# Side-chain replacements in a minibinder for a DUF2442 protein

The target is a DUF2442 domain-containing protein from Bacteroidales, possibly just one domain of it. Its site combines strands, loops and short helical stretches, with acidic residues beside hydrophobic ones.

Target sequence: MNNPKISFENGYIHLTTRDKREGKLPIRLYPRLYNASHEQLQDYYFSPMGIHWPKLDEDLSFEGFFLTENHPKNNSALCKLFFEYPELNLRQVAKSAGLNTTLLQQYVDGHKKPSAERLKQIEEYIHRLGKELSEYCLSAIE

Starting binder, 85 residues: MSKKEVKKIIKKLKKILKNIKKNPDNREVKVALREFIRQLEYYVASDDDDDEEVVKKIVNRFKALIKKYSKNYKKYIDKIDKLFQ

In silico complex, binder last:
Amino acid sequence: MNNPKISFENGYIHLTTRDKREGKLPIRLYPRLYNASHEQLQDYYFSPMGIHWPKLDEDLSFEGFFLTENHPKNNSALCKLFFEYPELNLRQVAKSAGLNTTLLQQYVDGHKKPSAERLKQIEEYIHRLGKELSEYCLSAIE
Amino acid sequence: MSKKEVKKIIKKLKKILKNIKKNPDNREVKVALREFIRQLEYYVASDDDDDEEVVKKIVNRFKALIKKYSKNYKKYIDKIDKLFQ
Repeated sequence: MNNPKISFENGYIHLTTRDKREGKLPIRLYPRLYNASHEQLQDYYFSPMGIHWPKLDEDLSFEGFFLTENHPKNNSALCKLFFEYPELNLRQVAKSAGLNTTLLQQYVDGHKKPSAERLKQIEEYIHRLGKELSEYCLSAIE
Repeated sequence: MSKKEVKKIIKKLKKILKNIKKNPDNREVKVALREFIRQLEYYVASDDDDDEEVVKKIVNRFKALIKKYSKNYKKYIDKIDKLFQ
């Protein structure tokens, strides 16, 4: 039997269990891991139950990688966006992007598929917000 | 049980987590409790209606996990039962 393995790639922590099941979790939803340096992320150990970072005070269970609730409800890009960025308020994004809130919720829940034009509209807003946030200067405000 | 009530329970569970002594005997309970809190937080944050069956499922998952891996599971089951009365 092989030991479990983890790796940190593309904003995810990847797990291969002893019995060869593979899972991943988005690191940004685990702030103690997300804010850690690469060196700190390597300072972990395994138990029969999971992965432990004692200096970061974080633990992940192996079973947690496979719980439905720890993953987006569906594979759509919009569902993943709102799952990975809980800072985004769905109703506010809809209003700011010029969309009906109920319609955006239907896209996220997988009840309707947005057109390419609708996806572009949402993406343009998200990119504009990101640029404005990156340029926002808190230290220069008096 | 409402999401508002679950939010209060999450705060109490976080206090229990903070007070768990660091030693090998408590490691499994600590991991299970972190997972339990995360699952409850996801439930509270969802736009879904209050759903007592979802909460019950999360509670039973936690209990099963600590029974499987922890020698000290009984006192934590008692603590959880008191919180969810």

All structures and outcomes here are computed predictions, untested by experiment. Each mutant is compared with the parent, the best design so far, and replacements always refer to the binder.

## A32V

What does valine do at position 32 of helix 2? Predicted binding is reduced. Alanine only grazes target M49, and the mutant cannot be placed reliably. There may be little room for a branched side chain.

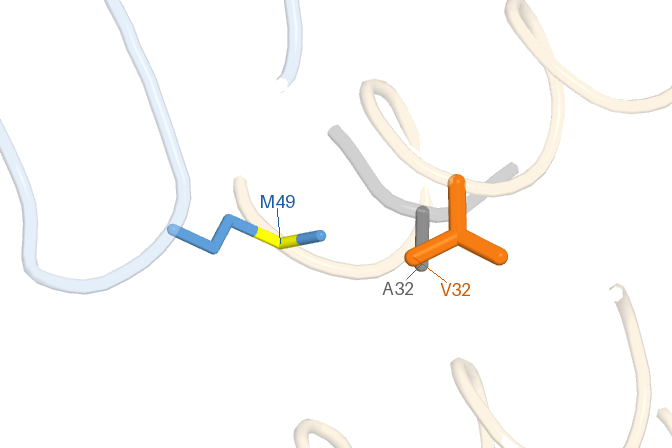
A32V beside target M49, with the old side chain gray, the new one orange and target residues blue. These views use one predicted model apiece and draw its polar contacts as dashes; some don't hold up in repeat predictions, and the text doesn't count them.

## R34T

How does threonine fare at position 34 of helix 2? It is predicted to be strongly deleterious. Although near target R32, the arginine forms salt bridges with target D57, E58 and D59 and hydrogen-bonds to the D57 backbone. Short, neutral threonine cannot form salt bridges, which probably explains the uncertain pose.

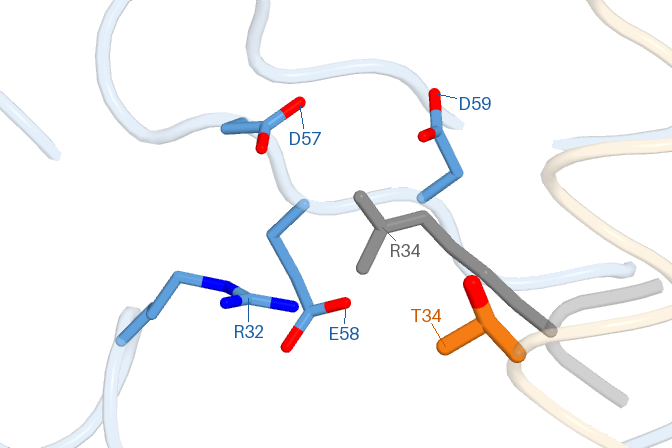
R34T with target R32, D57, E58 and D59.

## R34Y

What about tyrosine there? Predicted binding is greatly reduced, with no dependable pose. Tyrosine offers length and a hydroxyl but no positive charge, so size alone seems insufficient at the target's acidic strand.

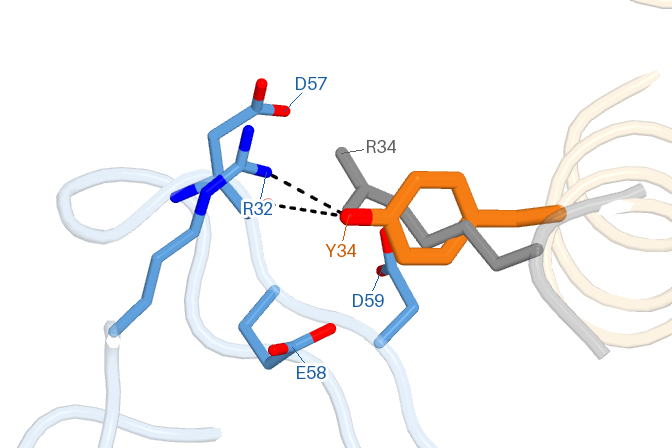
R34Y with target R32, D57, E58 and D59.

## A32K

How does lysine compare with alanine at 32? This replacement is predicted to be strongly deleterious. The model cannot settle on a complex, perhaps because a long, charged chain fits poorly beside hydrophobic target M49.

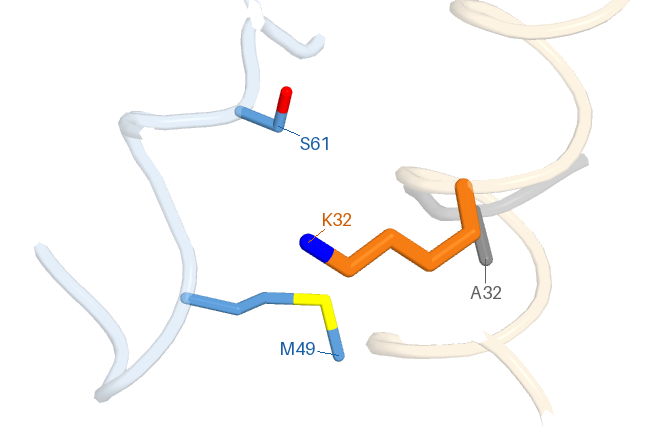
A32K near target M49 and S61.

## V31F, R34K, D47L and R61Q

What do these replacements do together? Predicted binding is sharply reduced. In the parent, V31 rests on target M49, D59 and S61, R34 engages the acidic strand, loop residue D47 skims target R91 and Q105, and R61 pairs with target E69. The mutant's placement is uncertain, and no single replacement can be blamed.

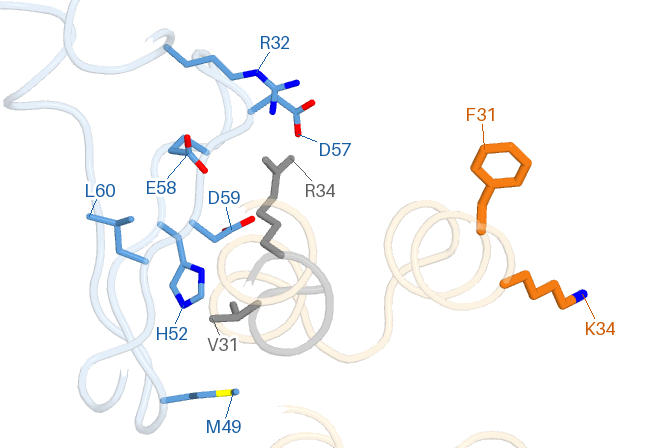
V31F and R34K laid onto the parent's pose, near target M49 and D57 to L60.

## A32L

What happens with leucine at 32? It is predicted to be deleterious. Leucine matches the greasy character of target M49, yet yields no reliable pose, again suggesting limited space.

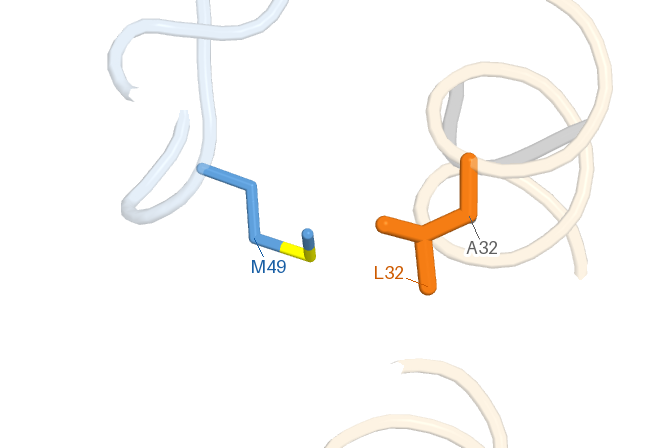
A32L beside target M49.

## A32N

And asparagine? Predicted binding is greatly reduced, and the complex is poorly defined. Both polar residues tried beside target M49 fare worse than valine and leucine, so polarity may add to the cost of size.

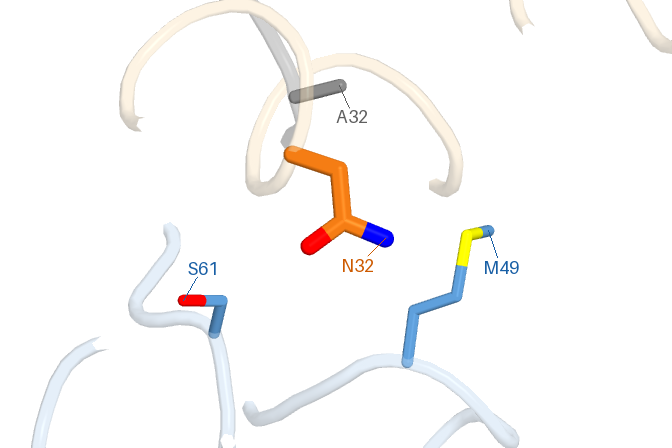
A32N near target M49 and S61.

## R61Y

How does tyrosine serve at position 61 of helix 3? Predicted binding is reduced. Arginine lies against target L67 and forms a salt bridge with target E69. Losing that charge pair may be why the mutant lacks a convincing pose.

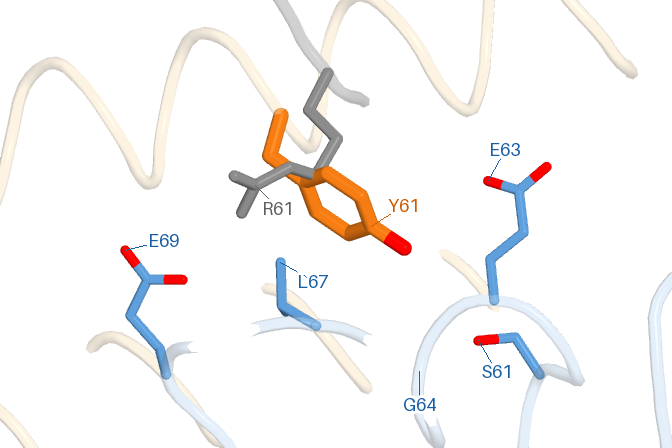
R61Y near target L67 and E69.

## Y42S

What follows from serine at position 42 of helix 2? Predicted binding is improved, and this mutant becomes the parent. Tyrosine leans on target E69 and N70, whereas serine makes no lasting contact. Binder V31 gains target L60 and binder A32 settles against target M49, while binder R34 loses its packing on target D57. Removing the ring may let the helix seat better.

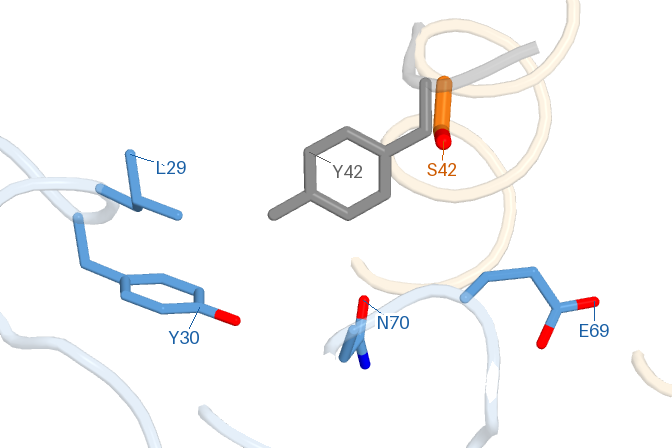
Y42S near target Y30, E69 and N70.

## K30H, R34N, R38W and L65R

How does this combination fare? It is predicted to be strongly deleterious, leaving no trustworthy pose. The parent's K30, R34 and R38 all form salt bridges along the target's acidic strand, and its L65 touches target M49 and E63. Losing those salt bridges is a plausible cause, though none is tested separately here.

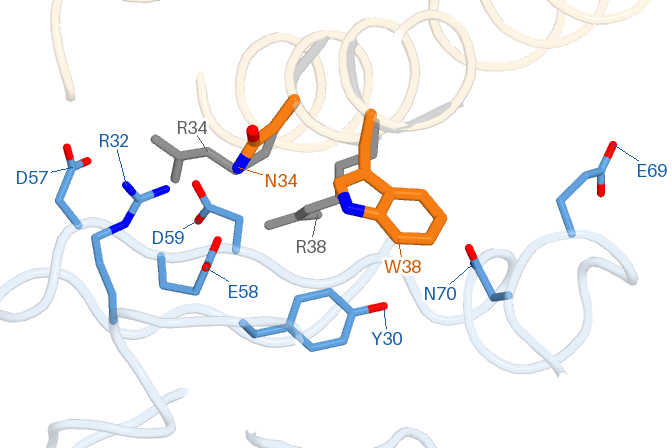
R38W and R34N laid onto the parent's pose, near target Y30 and D57 to D59.

## E28W

What does tryptophan do at position 28 of helix 2? Predicted binding is sharply reduced. Glutamate hydrogen-bonds to target S47 and lies against target M49. A bulky indole probably cannot reproduce that arrangement, and the mutant has no settled placement.

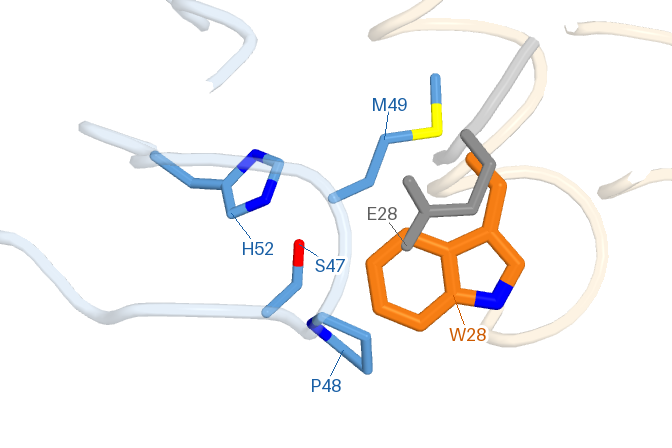
E28W with target S47, P48, M49 and H52.

## A32P

What is the effect of proline at 32? It is predicted to be deleterious. Like alanine, it contacts target M49, and binder K21 gains a salt bridge with target D57. However, binder E28 loses target M49, and binder V31 loses target H52 and L60. Proline lacks a backbone NH and may distort the helix.

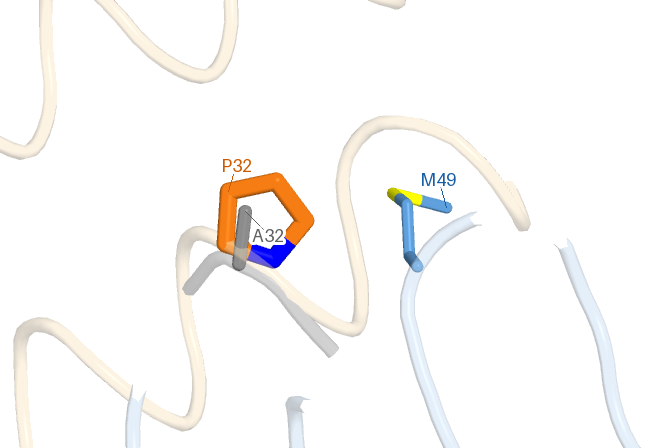
A32P beside target M49.

## R38H, Q39W, L65G and Y69M

What happens when helices 2 and 3 change together? Predicted binding is greatly reduced, and the pose is uncertain. The parent's R38 rests on target Y30, pairs with target E58 and hydrogen-bonds to the target D59 backbone. Its Q39 touches target L67, while its L65 and Y69 cover target M49. Both charge pairing and packing may suffer.

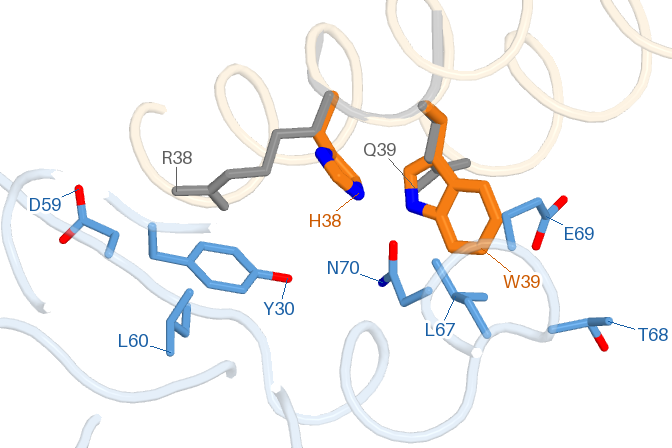
R38H and Q39W laid onto the parent's pose, near target Y30, D59 and L67.

## K22D, E28D, K30R and L65E

How does this set compare with the parent? It is predicted to be beneficial and is carried forward. In the binder's loop, D22 hydrogen-bonds to target Y45, where lysine had no stable partner; binder R27 also gains a bond to Y45 but leaves target S47. The shorter D28 keeps target S47 and M49 and adds a hydrogen bond to the M49 backbone. Binder R30 preserves the salt bridge with target D57, and E65 retains target M49 but loses E63. The added hydrogen bonds may help, but credit belongs to the set.

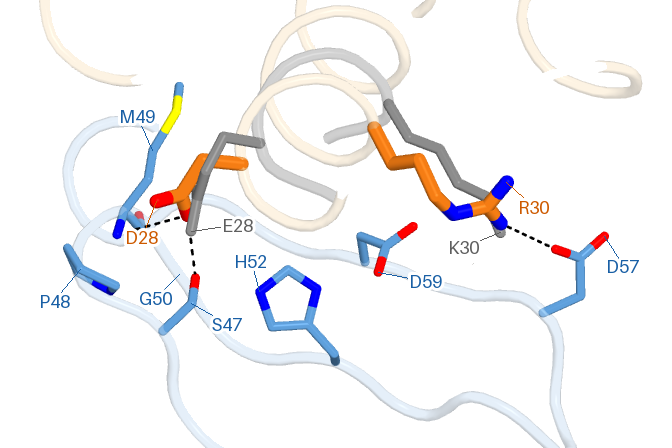
E28D and K30R with target S47, M49, H52 and D57.

## D28N, R34K, R38T and Y69F

What comes of these replacements? Predicted binding is strongly reduced, without a reliable complex. They alter the binder's hydrogen bonds to target S47 and M49, its salt bridges to the acidic strand, and its ring against target P48 and M49. Keeping a positive charge at 34 is not enough in this combination.

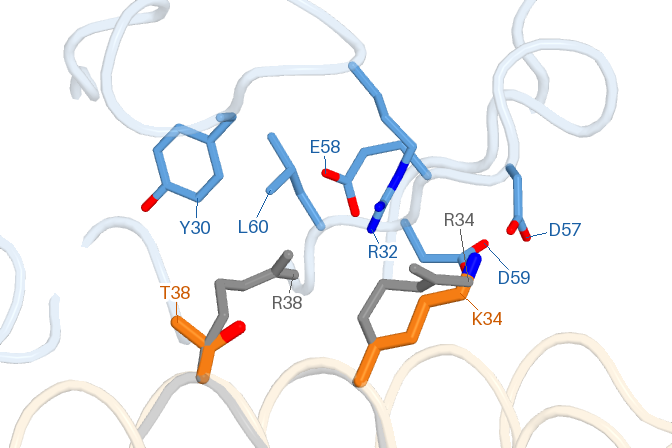
R34K and R38T laid onto the parent's pose, near target Y30 and D57 to D59.

## D28E, R34H, E35Q and R38E

And this group? It is predicted to be highly deleterious, with no clear pose. Position 28 reverts to glutamate, and binder E35, which hydrogen-bonds to the target S61 backbone, loses its charge. The likelier problem is removing both arginines and putting an acid opposite target E58, though the effects cannot be separated.

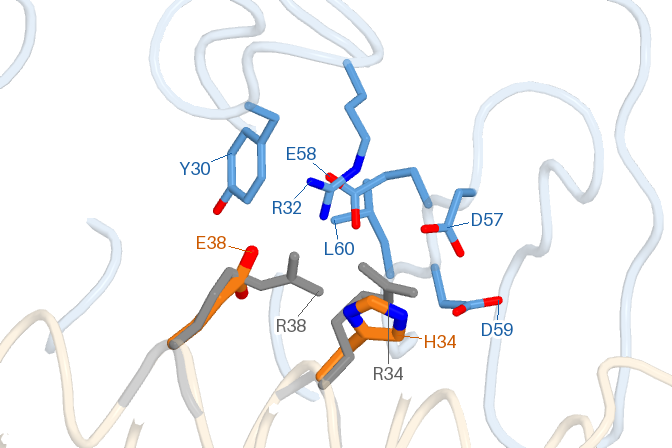
R34H and R38E laid onto the parent's pose, near target Y30 and D57 to D59.

## R27W

What does tryptophan do at position 27 of helix 2? Predicted binding is improved, making this the new parent. Arginine touches and hydrogen-bonds to target Y45; the indole instead spreads across target Y45, S47 and H52. Binder D22 moves its hydrogen bond from Y45 to H52, and binder R30 also meets H52, while binder V31 loses target H52 and L60. A broad ring seems to suit this aromatic strand surface.

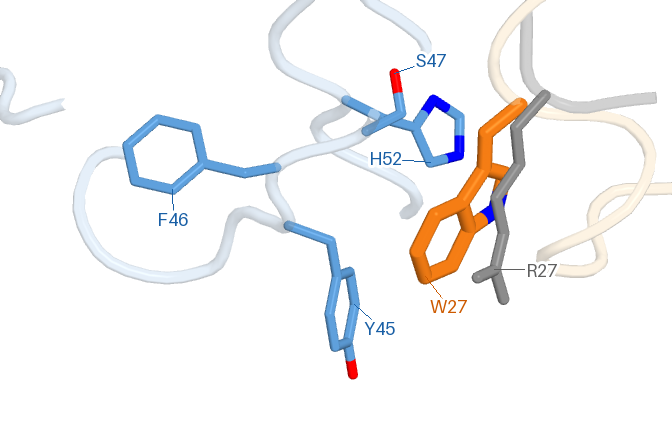
R27W with target Y45, F46, S47 and H52.

## A32G

How does glycine fare at 32? It is predicted to be neutral, so the parent stays. Contact with target M49 fades, while binder V31 gains target G50 and binder E35 hydrogen-bonds to target N70. Smallness appears to matter more here than packing.

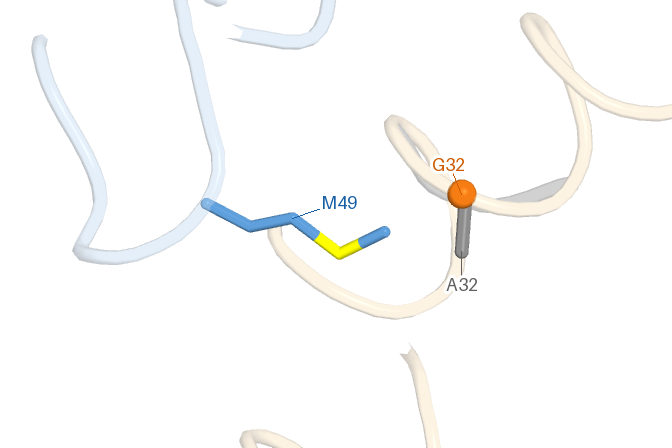
A32G beside target M49.

## The final design

The best design carries K22D, R27W, E28D, K30R, Y42S and L65E. Its predicted binding is greatly improved over the start, and its interface is modelled with confidence.

Final sequence: MSKKEVKKIIKKLKKILKNIKDNPDNWDVRVALREFIRQLESYVASDDDDDEEVVKKIVNRFKAEIKKYSKNYKKYIDKIDKLFQ

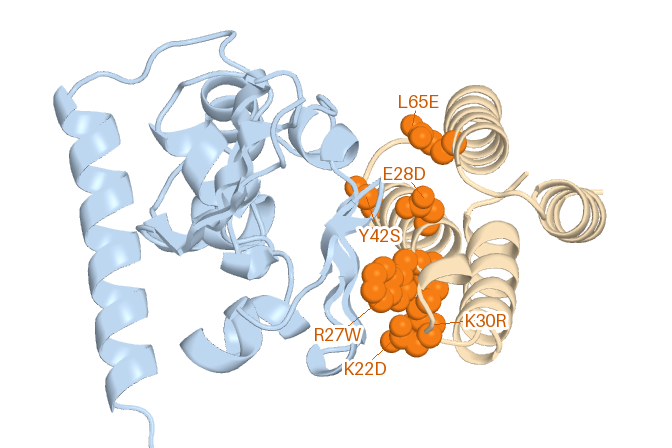
The final complex, with the target pale blue, the binder pale orange and side chains that differ from the start as orange spheres.

## What this target wants

The predictions favor positive side chains facing target D57, E58 and D59. Binder R34 has the clearest support; R30 and R38 join it but were changed only in groups. Binder R61, paired with target E69, is preferred over tyrosine.

Across target Y45, S47 and H52, the predictions favor tryptophan at binder position 27, with a small hydrogen-bonding acid at 28 and, less certainly, at 22. Binder V31, A32, E65 and Y69 surround target M49, and binder E35 hydrogen-bonds to target S61. Position 32 does best as alanine or glycine, and 42 prefers serine to tyrosine.

The changes predicted to be worth avoiding are larger residues or proline at 32, tryptophan at 28, and loss of the positive charges along the acidic strand.